The starting design was a 79-residue minibinder that sat with its second and third helices, and the loop between them, against a STAS domain-containing protein from Actinomadura. All structures here were computed, so every effect on binding is a prediction and not a measurement.

Target sequence: MTGLAVERPPGRGDLRERSALLRLDGTFEPPYLVVDGDVDIGTLAMFTAALSRMLAHGSGDVWVDAERLRFIDVGGLRAIASAACRLGLQDRRLVLRAVAPHLVDLMDLVGWSQIANLVMLAREPRAVREAPPAGAAG

Starting binder sequence: PPEEVVRELDRRFRSFFKGVTTPKEKRAYKKVRKYYPQIIAALEHGQLSPEEARNALRNLKRDYAEALDDPELLARVDA

Predicted starting complex, target first:
Amino acid sequence: MTGLAVERPPGRGDLRERSALLRLDGTFEPPYLVVDGDVDIGTLAMFTAALSRMLAHGSGDVWVDAERLRFIDVGGLRAIASAACRLGLQDRRLVLRAVAPHLVDLMDLVGWSQIANLVMLAREPRAVREAPPAGAAG
Amino acid sequence: PPEEVVRELDRRFRSFFKGVTTPKEKRAYKKVRKYYPQIIAALEHGQLSPEEARNALRNLKRDYAEALDDPELLARVDA
């Protein structure tokens, strides 16, 4: 047993990564990543790698669903900010969905809420319909 | 070095956040109490540069002064 999940089957999810504290499930078409758990020093590498894979596929906006994101430290927020900047170079946006208020606060404090092409959508149960675009649009 | 920047930030923090006594100040201070340790931890772990950490503290001071609607305190944010 020597490596990462090299035997990942094709099918249901294009990206599926797991640890004790973080679960990531994503599709590349459309680019949509669900983040469940904690992003901290112990899971940052896994999170950053997943973001890089999401950015490498598709030509439309990349959605990151934070509804089940329980905790994220400044390193994780930097990874998101960095991904948004990279997408901006291609006229694409990173859409961070269902953001808890404390994540918005921390982004504002560290100065990354005004990064070009980063969209943060508040955690609102039923007030606004906000969904990724159907299919990958370029 | 990080420890020197942390000491600088702690001095600026203590100088600015004196006398948190009224109910309005205590409510506004909840955000400060929650996030200042995270700014410091991020600096210590190399997740923020010294300049980014200084800016984060400046933003925290500004948010506090704005929550209090206190223009004299707001004028001291960059002091």

Binder helix 2 laid K31 against target D105, Y35 along H102, D105, L106 and L109, and A42 against V74. In the binder's loop, Q47 met target G75 and R78, while L48 nestled among V74, V110 and W112. From helix 3, E52 formed a salt bridge with target R78, and N59 and L60 rested on L109.

The first trial, D63L, left predicted affinity for the target about unchanged. In helix 3, D63 had only grazed target L109, and leucine made no lasting contact, so the added hydrophobic surface apparently found no partner. The starting sequence remained the working design.

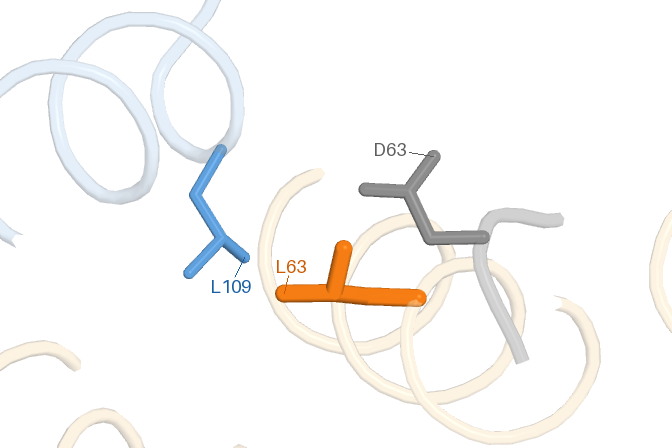
D63L near target L109, with the old side chain in gray, the new one in orange and target residues in blue. Each close-up shows one of several predicted models, with close polar atoms joined by dashes; the text counts only contacts that most of the models share.

With L48K, the complex was predicted to form far less readily. The loop leucine had lain against target V74, V110 and W112, whereas the lysine variant could not be placed reliably. A charge was probably poorly tolerated in this hydrophobic patch, and leucine was retained.

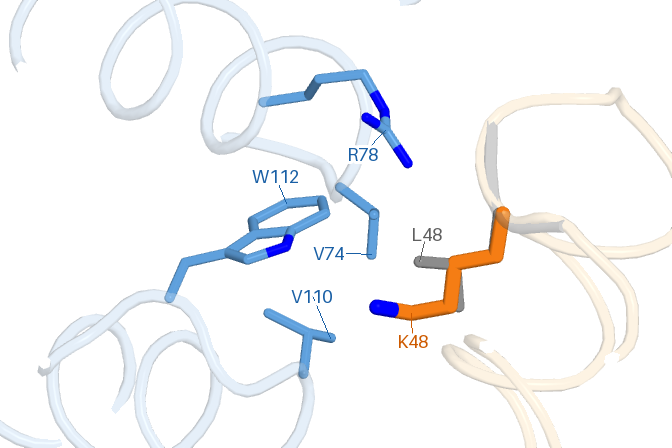
L48K overlaid on the earlier pose, with target V74, R78, V110 and W112.

After Q47T and L48F together, predicted affinity was far lower, and the pair was discarded. These loop positions had covered target G75, R78 and the hydrophobic patch, but the variant had no dependable binding mode. A shorter residue at 47, a bulkier one at 48, or both could have been responsible.

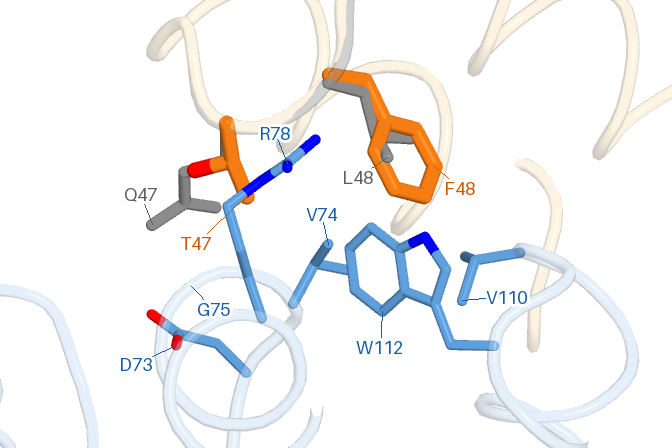
Q47T and L48F overlaid on the earlier pose, with target D73, V74, G75, R78, V110 and W112.

Computed affinity following Q47R was greatly reduced. Arginine preserved the contact with target G75 and the hydrogen bond from the binder's backbone to R78, and it also reached target L44. However, binder Y35 lost its hydrogen bond to D105, suggesting that the longer, charged side chain disturbed the fit elsewhere. Glutamine stayed.

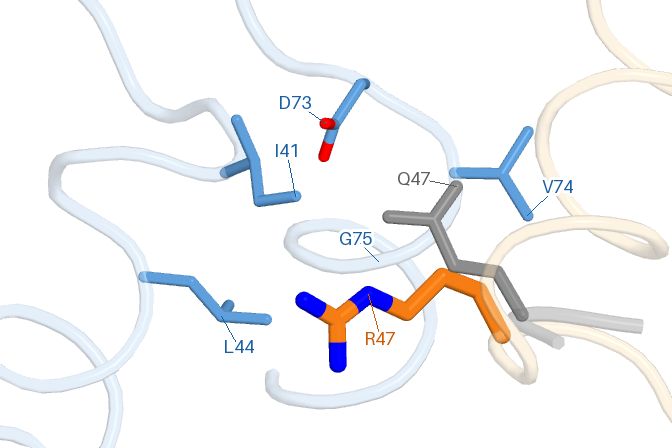
Q47R beside target I41, L44, D73, V74 and G75.

When the binder carried Q47A, its complex was expected to form less readily. The backbone hydrogen bond to target R78 survived, but alanine no longer lay against G75. The glutamine side chain therefore seemed to contribute in its own right, and it was kept.

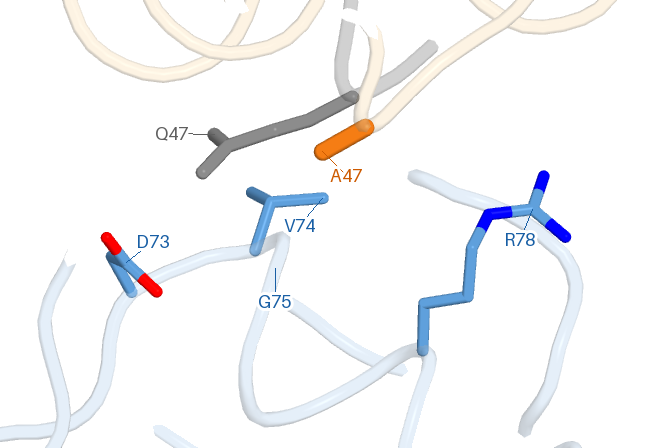
Q47A beside target D73, V74, G75 and R78.

After H45R, modeled affinity was higher. This helix 2 histidine had made no persistent contact, and arginine just brushed target D73. Attraction to that acidic residue may have helped, although no salt bridge was seen. The variant became the working design.

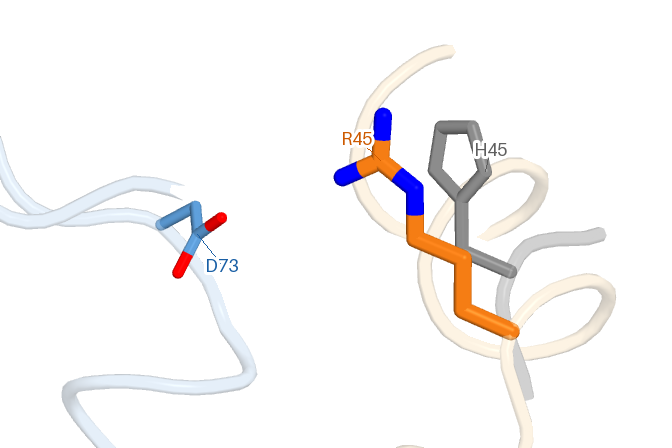
H45R near target D73.

Predicted affinity improved again with D78N, near the binder's C-terminus. Neither aspartate nor asparagine held any contact with the target, so the contacts did not explain the gain. The substitution, which removed a negative charge, was carried forward.

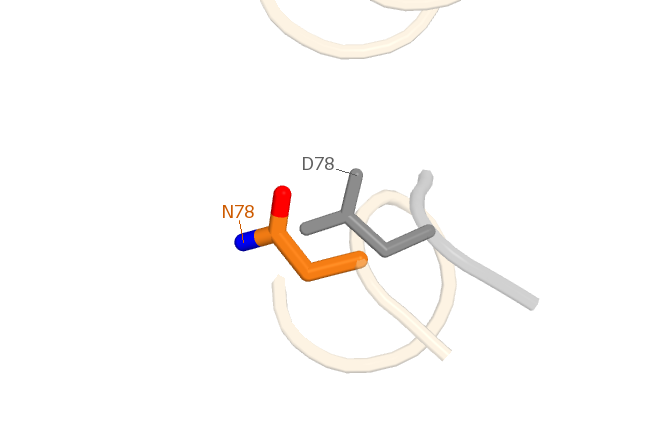
Binder substitution D78N, with no target residue near enough to draw.

With Q38I and D63A combined, the complex was predicted to form more readily. In helix 2, Q38 had skimmed target V74 and L106, whereas isoleucine settled against L106, a natural match between aliphatic side chains. Alanine at 63 gave up a marginal contact with L109. Elsewhere, binder K31 exchanged simple packing for a salt bridge with D105, while Q47 lost a hydrogen bond to the G75 backbone and A56 lost contact with V110. Neither substitution could be credited alone, and both entered the working design.

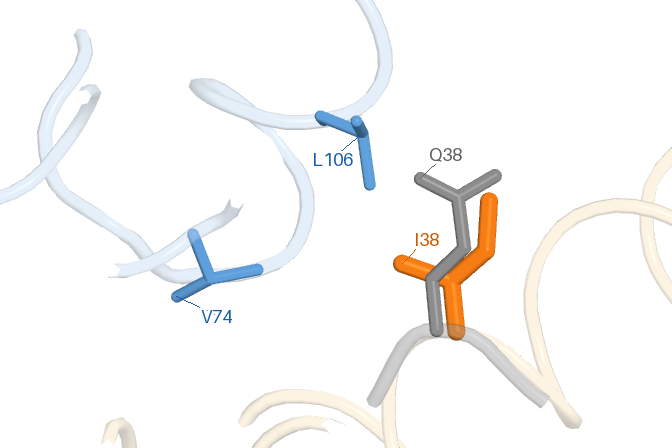
Q38I beside target V74 and L106.

After I38S and A42G, computed affinity was much lower. Serine still met target L106, but glycine scarcely reached V74, where alanine had fitted. The salt bridge from binder K31 to D105 disappeared, although Q47 regained its bond to the G75 backbone. Reduced hydrophobic surface and glycine's tendency to loosen a helix were both plausible causes. The pair was dropped.

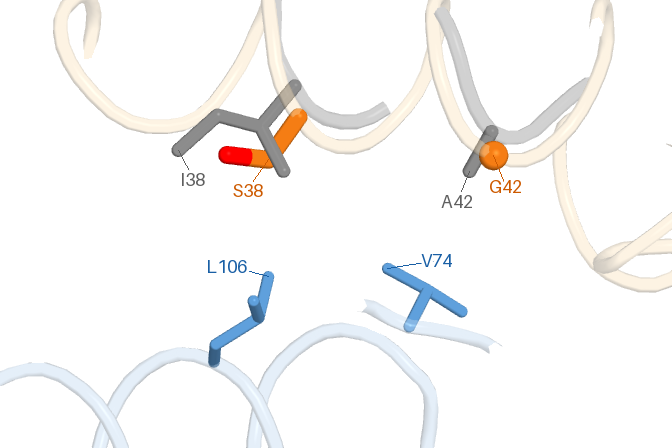
I38S and A42G beside target V74 and L106.

Affinity following E52P was predicted to be sharply reduced. The glutamate's salt bridge with target R78 gave way to a glancing contact between proline and V110, and a renewed bond from binder Q47 to the G75 backbone did not compensate. Losing the charge pair probably mattered, and proline may also have strained helix 3. E52 was retained.

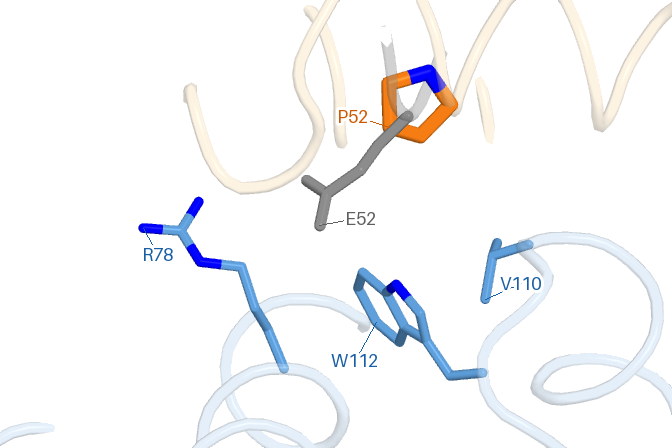
E52P near target R78, V110 and W112.

A binder bearing Y35V was expected to form its complex far less readily. Tyrosine had spanned target H102, D105, L106 and L109 and hydrogen-bonded to D105, whereas valine reached only L109. Binder I39 gained contact with L109, but L48 slipped off V110. The site appeared to need both the broad ring and its hydroxyl's polar reach, though the two were not tested separately, and tyrosine stayed.

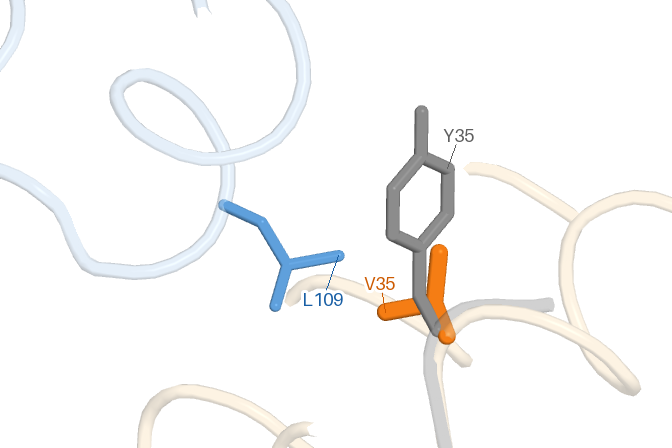
Y35V near target L109, with the old binder overlaid on the new pose.

After Y35D and L48K, predicted affinity was far lower. Both residues had covered largely hydrophobic surfaces, and with charges in their place no trustworthy arrangement emerged. Aspartate might have repelled target D105, but L48K alone had already been severely damaging, so the effect of Y35D could not be isolated. Neither was adopted.

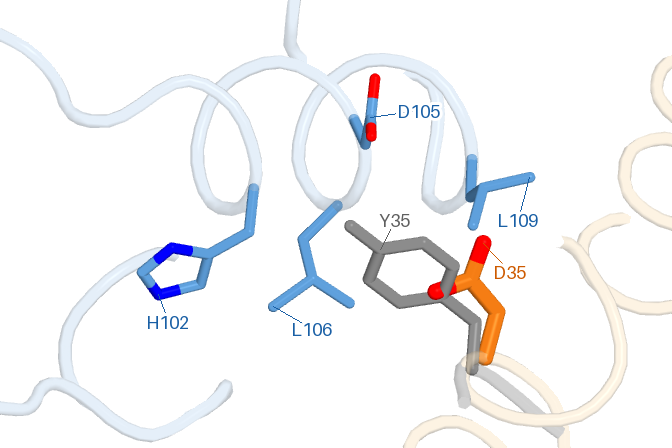
Y35D overlaid on the earlier pose, with target H102, D105, L106 and L109.

Modeled affinity with N59I was greatly reduced, and the variant was set aside. From helix 3, asparagine had both rested on target L109 and hydrogen-bonded to its backbone, whereas the position of the isoleucine variant was uncertain. Isoleucine's side chain cannot make that bond, which probably outweighed any benefit of hydrophobicity.

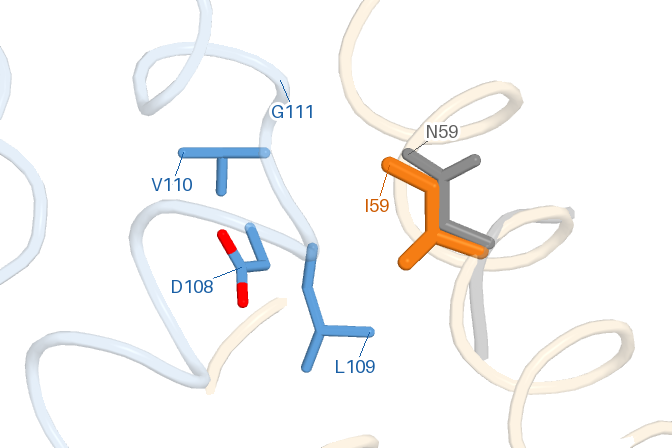
N59I overlaid on the earlier pose, with target D108, L109, V110 and G111.

With Q47L and E52D together, the complex was predicted to form far less readily, and no reliable placement was found. In the working design, Q47 now hydrogen-bonded to target D73 and lay against V74 and G75, while E52 paired with R78. Leucine lacked the amide, and aspartate kept the charge but shortened its reach. Either could have mattered, and both were rejected.

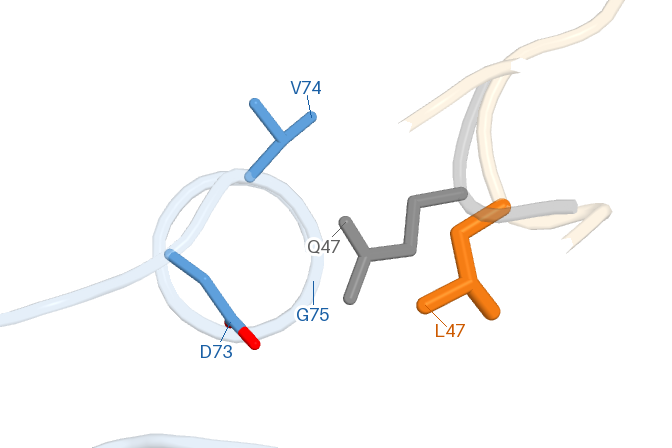
Q47L overlaid on the earlier pose, with target D73, V74 and G75.

After A42Y, expected affinity was much lower. Tyrosine still met target V74, but binder Q47 lost G75 and L48 lost V110 and W112, while I39 and A56 gained contact with L109. The large ring apparently levered the loop away from the target, so alanine was kept.

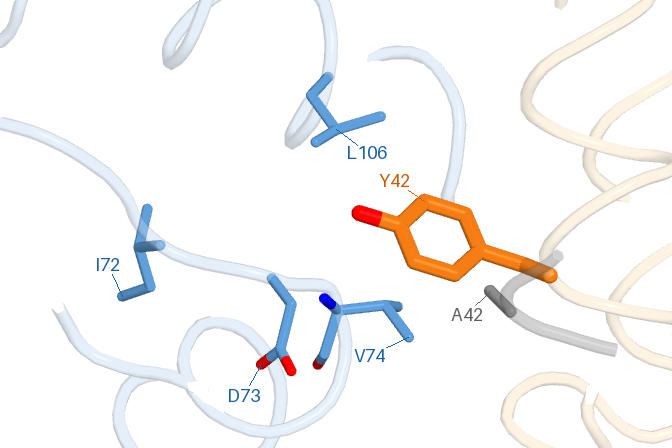
A42Y beside target I72, D73, V74 and L106.

Predicted affinity following Q47T was reduced, and the substitution was not adopted. Threonine kept the contact with target G75 and the backbone bond to R78, but lost V74 and the hydrogen bond to D73, presumably for lack of length. The decline was milder than with Q47T and L48F together, hinting that phenylalanine had added harm, although the background sequence differed.

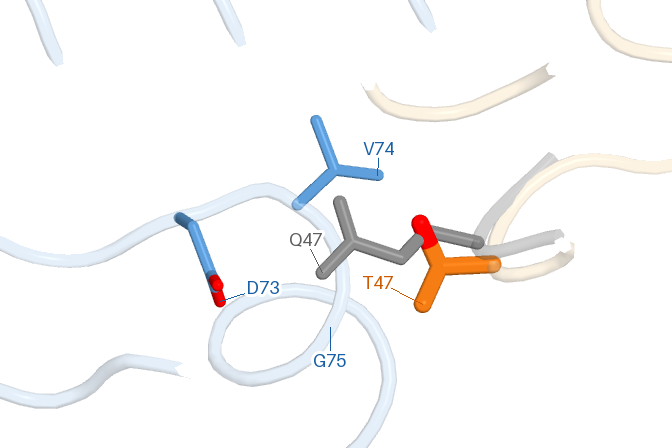
Q47T beside target D73, V74 and G75.

The best design overall carried Q38I, H45R, D63A and D78N. It was predicted to bind far better than the starting design, with a confidently modeled interface.

Final binder sequence: PPEEVVRELDRRFRSFFKGVTTPKEKRAYKKVRKYYPIIIAALERGQLSPEEARNALRNLKRAYAEALDDPELLARVNA

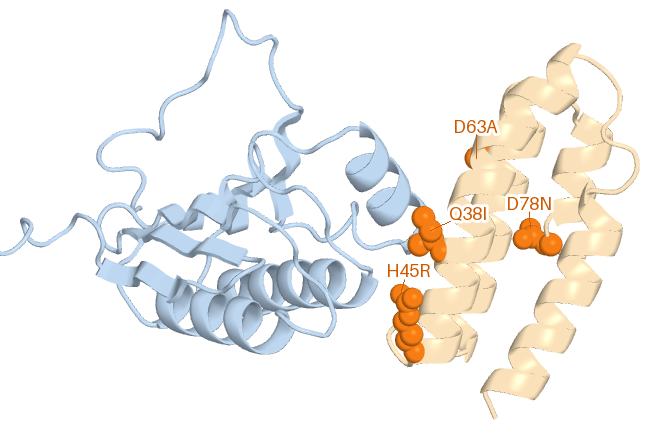
The final complex, with the target in pale blue, the binder in pale orange and side chains differing from the start as orange spheres.

The predictions favored a binder that covered the target's hydrophobic surface with closely sized side chains: tyrosine at 35 across H102, D105, L106 and L109, alanine at 42 against V74, and leucine at 48 among V74, V110 and W112. Isoleucine at 38 suited L106, though it was only introduced as part of a pair, and the untested L60 also met L109. Around this core they favored glutamine at 47 for target D73 and G75, glutamate at 52 for R78, and asparagine at 59 for the L109 backbone. Binder K31 paired with D105, and arginine at 45 and asparagine at 78 helped for less certain reasons. The predictions argued against charge at 48, bulk at 42, a small residue at 35, proline at 52, and replacing the amides at 47 or 59.